# Substitutions in a nanobody against a DUF4864 domain-containing protein

The target was a DUF4864 domain-containing protein from Cyanobacteriota.

Target sequence: MQITETDRASIRIAIERQLQAFRNDDAVGAFVFASPGIQQTFQNPENFMQMVKNYYQPVYRPRSVIFDDLAVVNGSLAQPVLLLGPDEIPVRALYLMEKQLDGTWRIHGCHLVPIENAFESE

Starting nanobody, numbered sequentially along the chain: QLQLVESGGGLVQAGGSMRLSCAASRNIEDYQIGWHRQAPGKQRELVAKIYRGRTYYADSVKGRFTISRDNTKNTVYLQMNSLKVEDTAVYYCAAPHLELWPMYWGQGTQVTVSS

Computed backbone of the complex, before any changes:
């Protein structure tokens, strides 16, 4: 898979804009960056937003956002992002990216992986 | 694929107690597991969730419900005490997919609290 510098920038922008939409409680704005398959699954922006609020708090309200290098995971392009959530426990978010026919990028999934050495401040 | 199967629902008197179980088809250590409920005519709501020893409870159930996990049995429990008629609902066990946005859902178990 060949990834151009334009692709890298577009992927970062898509994720940053979705994070900003969550920060603004803009369900429609966040939903437009989900892939067509994800949009079909959730049916409407409000269902998607509620799922993110319920299970993805570091994505909904990150205190810090650090992008790592793009990777291929199981044949799919992934953008790793280090997130610090509201509880100050860091997680690594693996954003699964899907390129659209018009060359734009959408988010097909997000896997949160705990970072074991960081959760003591309880 | 993760499969979730709920059990333990039924009829209980107000003020009573009940424990729901959510049995998983594989190790669940890395999953957030949540209990949701849906009363007739209402939207489905998250009641409690657990992830690696951290818990969350909806305000309507704090102090009455306890979520717990037994990794050796791949099972999550919801202990419901001091039950009220408004707790009557179908209770669903759920977990987010580890790589995709969609959720795994169980089939649900009915809890009916009679006055």
């Amino acid at each position: 898979m060949q990834i151009t510098e334009t692709d890298r920038a577009s992927i970062r922008i898509a994720i940053e804009r979705q994070l900003q939409a969550f920060r603004n409680d803009d369900a429609v704005g966040a939903f437009v960056f989900a892939s067509p398959g994800i949009q079909q699954t959730f049916q409407n922006p409000e269902n998607f937003m509620q799922m993110v609020k319920n299970y993805y708090q570091p994505v909904y309200r990150p205190r810090s956002v650090i992008f790592d290098d793009l990777a291929v995971v199981n044949g799919s392009l992934a953008q790793p992002v280090l997130l610090l959530g509201p509880d100050e426990i860091p997680v690594r978010a693996l954003y699964l990216m899907e390129k659209q026919l018009d060359g734009t990028w959408r988010i097909h999934g997000c896997h949160l992986v705990p970072i074991e050495n960081a959760f003591e401040s309880e | 694929q993760l499969q979730l199967v709920e059990s333990g629902g039924g009829l209980v008197q107000a003020g009573g107690s009940m424990r729901l179980s959510c049995a998983a088809s594989r190790n669940i250590e890395d999953y957030q597991i949540g209990w949701h409920r849906q009363a007739p005519g209402k939207q489905r709501e998250l009641v409690a969730k657990i992830y690696r020893g951290r818990t969350y409870y909806a305000d309507s159930v704090k102090g009455r419900f306890t979520i717990s996990r037994d990794n050796t049995k791949n099972t999550v429990y919801l202990q419901m005490n001091s039950l009220k008629v408004e707790d009557t609902a179908v209770y669903y066990c759920a977990a987010p997919h580890l790589e995709l946005w969609p959720m795994y859902w169980g089939q649900g178990t009915q809890v009916t609290v009679s006055s």

All structures and outcomes here came from comparing computationally predicted complexes, and none was measured.

Step 1. The substitution K49→T was made in CDR2 of the starting design, which served as the first reference. That design had no reliable placement on the target, so the lysine had no assignable partners. Computed binding went down. The variant could not be placed either, leaving no contacts to explain the drop, and K49 stayed.

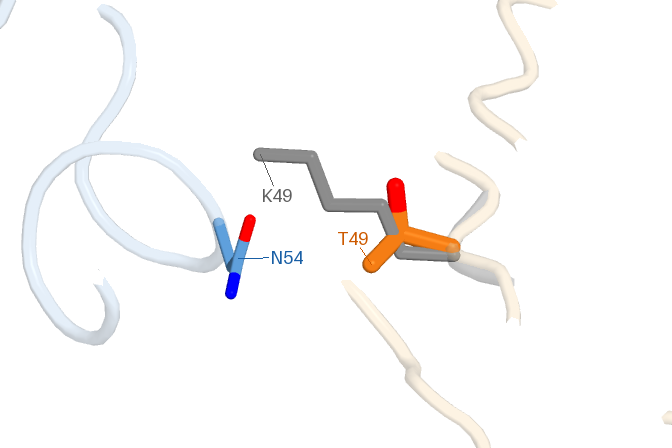
K49→T is shown with the designs superimposed, the old side chain in gray, the new one in orange and target N54 in blue. These views use one predicted model apiece and draw its polar contacts as dashes; some don't hold up in repeat predictions, and the text doesn't count them.

Step 2. In CDR3, A94→V enlarged an alanine whose contacts were likewise unknown. The calculation disfavored it, and the reference was unchanged. With the position of the nanobody still uncertain, the cause remained open.

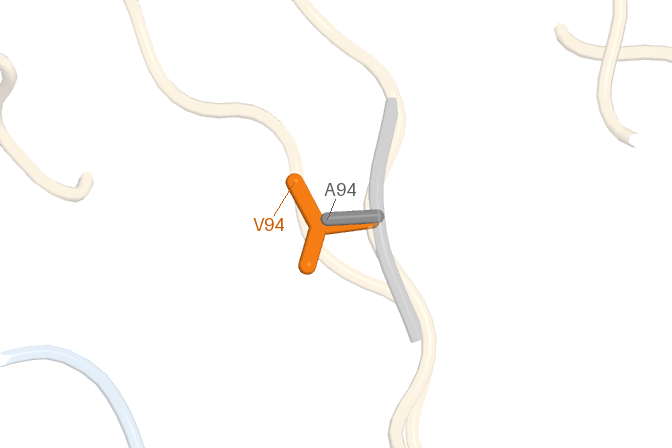
A94→V is shown with the designs superimposed and no target residue near enough to draw.

Step 3. E99→S exchanged a CDR3 glutamate, also without defined partners, for a small neutral residue. Computed binding stayed about the same, and E99 was retained. No trustworthy complex emerged, so removing this charge was evidently not enough to settle the nanobody on the target.

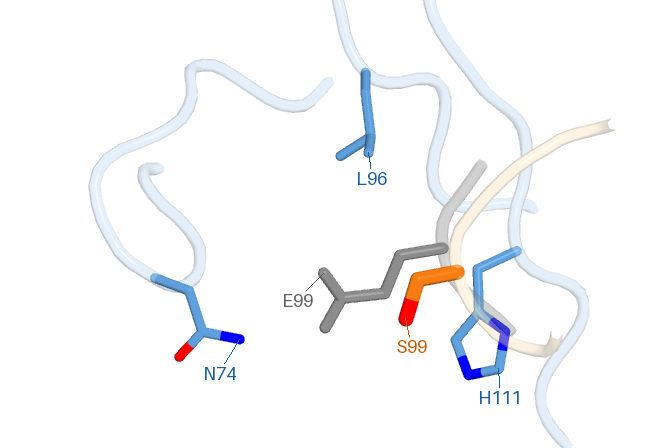
E99→S is shown with target N74, L96 and H111.

Step 4. L100→T put a smaller, polar side chain in place of a CDR3 leucine whose contacts could not be assigned. The modelled interface improved, and this variant became the reference. The nanobody now took up a well-defined position, with T100 lightly brushing target Y56, H108 and G109. Contacts so light suggested that the benefit came less from threonine's own packing than from removing a side chain that fitted poorly against this target strand.

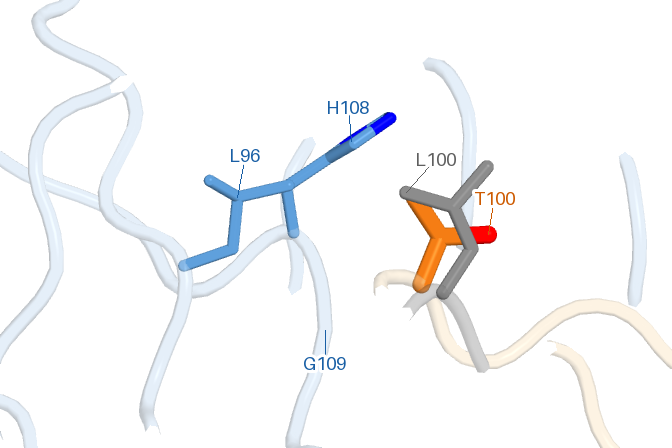
L100→T is shown with target L96, H108 and G109.

Step 5. R52→V shortened a CDR2 arginine that rested against target P114. The calculation showed no real preference, so the reference kept R52. Valine made no consistent contact with the target. Since losing the arginine's packing cost so little, that contact had probably contributed little overall.

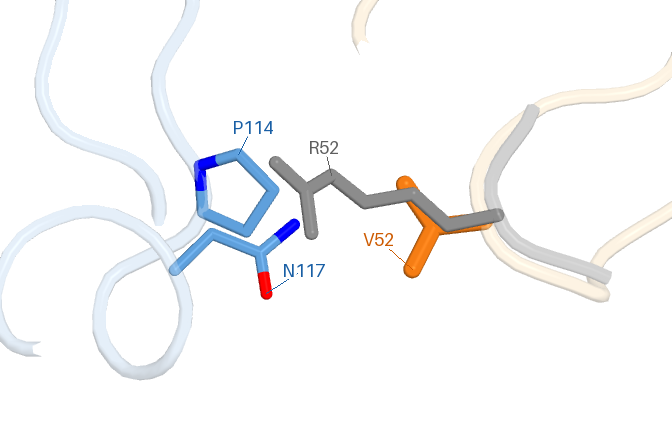
R52→V is shown with target P114 and N117.

Step 6. G34→R introduced a long, charged side chain at a CDR1 glycine that only grazed target Y55. Computed binding went down sharply, and the substitution was dropped. The nanobody no longer had a dependable placement. A likely reading was that glycine, having no side chain, left room for the target's tyrosine, and that arginine crowded this space.

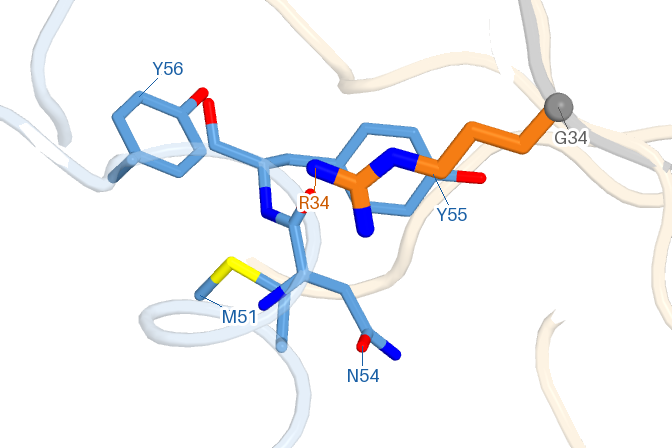
G34→R is overlaid on the reference complex beside target M51, N54, Y55 and Y56.

Step 7. H97→W enlarged the ring of a CDR3 histidine that was in marginal contact with target Y56. The calculation strongly disfavored the variant, and H97 remained. The predicted complex became too uncertain to show what tryptophan touched. Its bulk may have clashed with the target or distorted the loop, since even a residue with little direct contact can sit in a tight space.

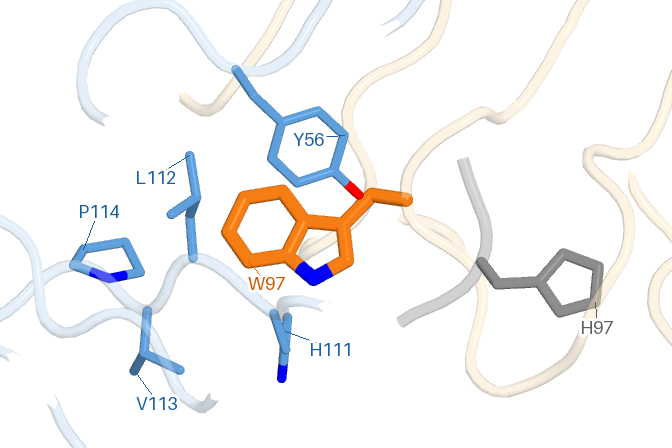
H97→W is overlaid on the reference complex beside target Y56, H111, L112, V113 and P114.

Step 8. Q32→I replaced a CDR1 glutamine that lay against target Y55 and hydrogen-bonded to its backbone. The modelled interface deteriorated greatly, so Q32 was kept. No reliable arrangement was found for the variant. Isoleucine can offer a packing surface, but its branched hydrocarbon side chain cannot form a hydrogen bond, which pointed to glutamine's reach and amide group as the useful features.

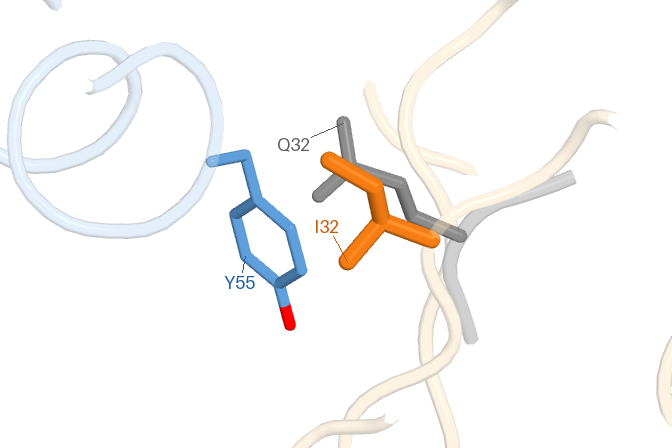
Q32→I is shown with target Y55.

Step 9. K49→Y changed the CDR2 lysine that, in the current reference, hydrogen-bonded to the backbone of target N54 and leaned on target Y55. Computed binding fell steeply, and the lysine stayed. The variant had no well-defined position on the target. Threonine had also been disfavored here in step 1, so the site probably called for a slender, flexible side chain long enough to bring a hydrogen-bond donor to the target's backbone.

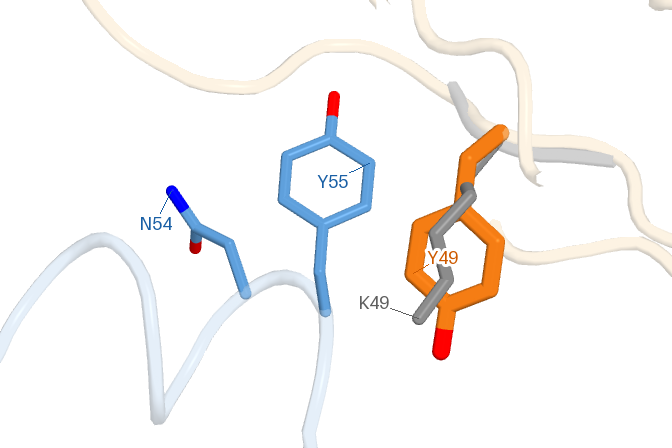
K49→Y is overlaid on the reference complex beside target N54 and Y55.

Step 10. W101→Q substituted a polar amide for a CDR3 tryptophan that nestled among target I38, F42, F48, M51, Y56 and the strand from I107 to C110. The tryptophan's backbone also hydrogen-bonded to that of target H108. The change was heavily disfavored and was not carried forward. With glutamine, the complex could not be modelled with any certainty. The indole ring appeared to anchor the nanobody in a largely hydrophobic pocket, which a smaller, polar side chain would fill poorly.

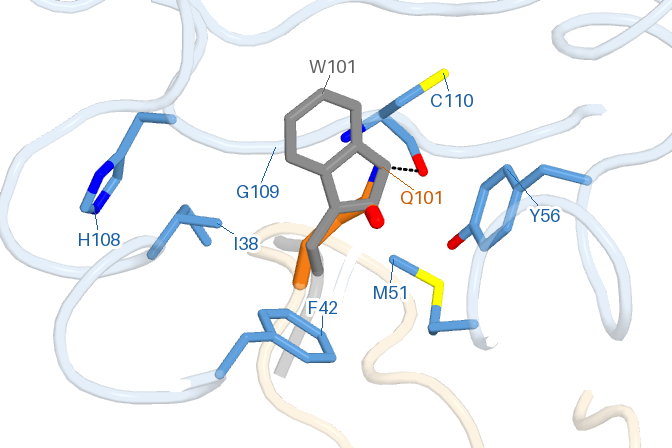
W101→Q is shown with target I38, F42, M51, Y56, H108, G109 and C110.

Step 11. Y51→W widened a CDR2 aromatic residue that sat against target P114. Computed binding went up, making this variant the new reference. W51 kept the proline contact and also reached target V91 and L112. In CDR3, E99 gained a backbone-to-backbone hydrogen bond with target C110, and T100 settled against target G109. The larger ring probably covered this hydrophobic strand surface more fully, and it may also have helped seat CDR3.

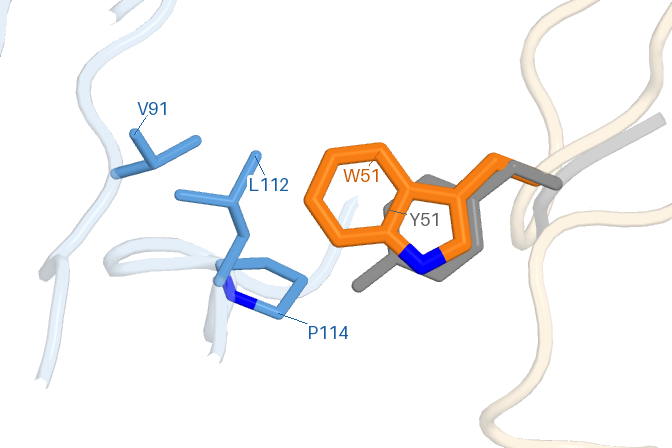
Y51→W is shown with target V91, L112 and P114.

Step 12. T100→I made the CDR3 threonine, which now lay against target H108 and G109, larger and nonpolar. The modelled interface deteriorated, and T100 was retained. Isoleucine touched target H108 but not G109, while the binder's W101 lost a contact with target A34. Threonine and isoleucine both branch at the beta carbon, so the difference most likely lay in the added bulk or the missing hydroxyl.

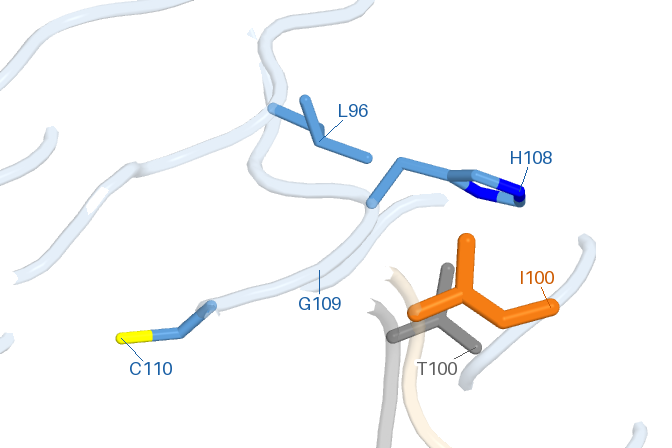
T100→I is shown with target L96, H108, G109 and C110.

Step 13. T100→R put a long, positive side chain in place of the same threonine beside target H108 and G109. The calculation disfavored it, leaving the reference as it was. Arginine kept only the contact with target H108, and the neighboring W101 of the binder stopped packing against that histidine. Leucine, isoleucine and arginine had each ranked below threonine despite their different chemistry, which suggested that size was their shared problem.

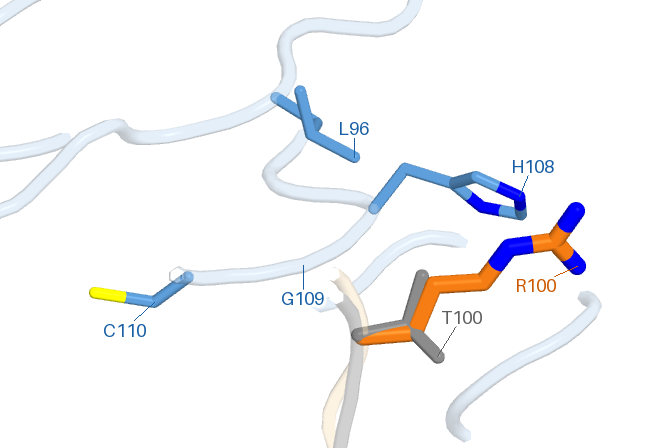
T100→R is shown with target L96, H108, G109 and C110.

Step 14. R52→Y exchanged the CDR2 arginine on target P114 for an aromatic residue. This substitution was favored and joined the reference. Tyrosine touched both P114 and N117 of the target, although the binder's R54 lost its salt bridge with target D87. Aromatic rings often stack well against proline, which could explain why tyrosine helped where the shorter valine had made no clear difference.

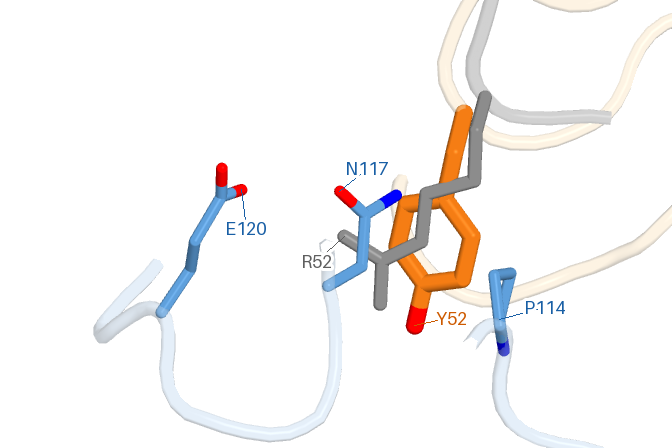
R52→Y is shown with target P114, N117 and E120.

Step 15. P102→R replaced a CDR3 proline that pressed against the target's helical residues I38 and T41. The modelled interface improved, and the variant took over as the reference. Arginine gave up those contacts and formed a hydrogen bond to target H108. Nearby, the binder's P96 gained packing against target Y56, and W101 regained its backbone hydrogen bond with target H108, which had lapsed since step 10. In exchange, T100 lost a backbone hydrogen bond to target Y56 and its contact with target G109, and W101 lost touch with target F42. The bonds to the histidine, perhaps helped by freeing the loop from proline's rigid ring, seemed to outweigh these losses.

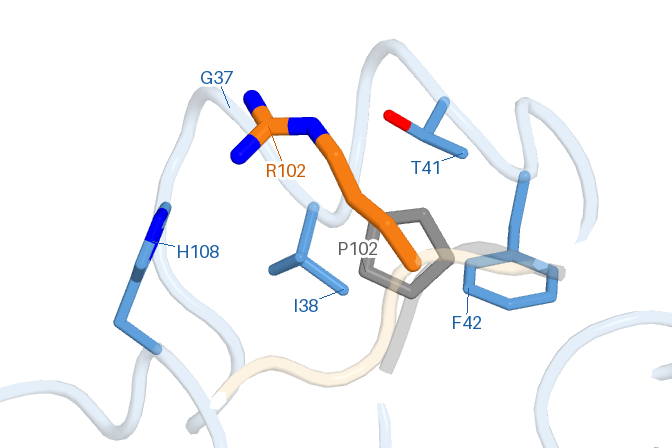
P102→R is shown with target G37, I38, T41, F42 and H108.

Step 16. W101→P changed the CDR3 tryptophan that now contacted target I38, F48, M51, Y56, I107, G109 and C110 and paired its backbone with that of target H108. Computed binding went far down, and W101 was kept. Proline reached only target I38, F42 and M51. The binder's E99 picked up a contact with target L96, but P96 parted from target Y56 and R102 lost its hydrogen bond to target H108. Like glutamine, proline was probably too small to fill the pocket, and it also lacks the backbone NH used in pairing with a strand.

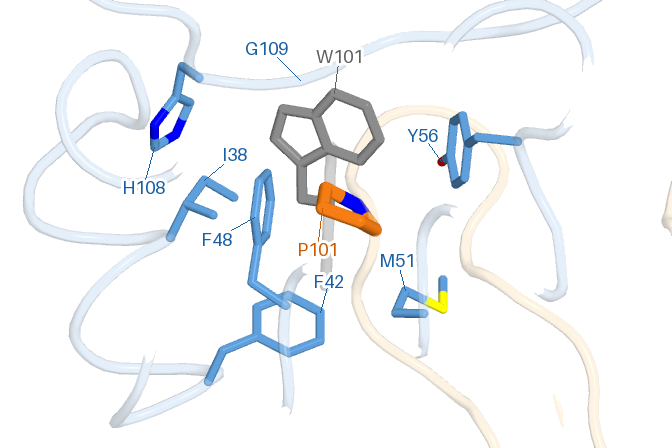
W101→P is shown with target I38, F42, F48, M51, Y56, H108 and G109.

The highest-ranked design was the reference from step 15, which carried L100→T, Y51→W, R52→Y and P102→R. Its computed binding was far above that of the start, and its interface was predicted with confidence.

Final sequence: QLQLVESGGGLVQAGGSMRLSCAASRNIEDYQIGWHRQAPGKQRELVAKIWYGRTYYADSVKGRFTISRDNTKNTVYLQMNSLKVEDTAVYYCAAPHLETWRMYWGQGTQVTVSS

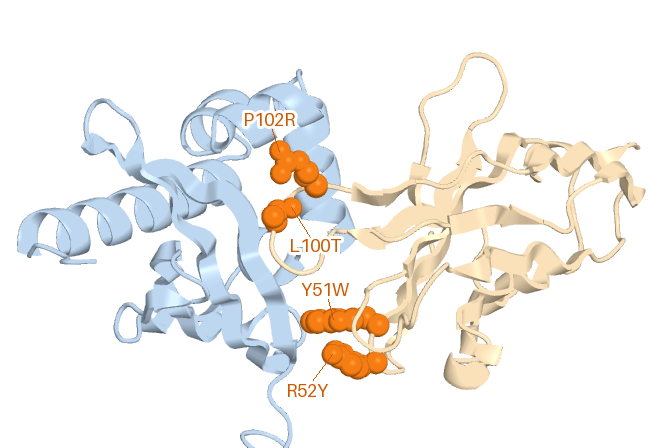
The whole final complex is shown with the target in pale blue, the binder in pale orange and the side chains that differ from the start as orange spheres.

The predictions favored a binder that engaged three neighboring parts of the target. The first was the hydrophobic pocket between the target's helices and its I107 to C110 strand, which was best served by the large aromatic ring of the binder's W101. Around that anchor, the calculation preferred a small, polar threonine at binder position 100 and an arginine at 102 that could hydrogen-bond to target H108. The backbones of the binder's E99 and W101 paired with the same strand.

The second part, target N54 to Y56, favored long polar side chains that could reach its backbone while lying against its Y55 ring, as the binder's Q32 and K49 did. The binder's framework H36 added a hydrogen bond to that tyrosine, and its L46, P96 and M103 packed around the site, though these four were never varied. The third part, the surface formed by target V91, L112 and P114, favored aromatic rings in CDR2, with tryptophan at binder position 51 and tyrosine at 52.

The predictions argued most strongly against shrinking the binder's W101, replacing its hydrogen-bonding Q32 or K49, and adding bulk at G34 or H97. They also disfavored larger side chains at binder position 100 and, for unclear reasons, valine at 94.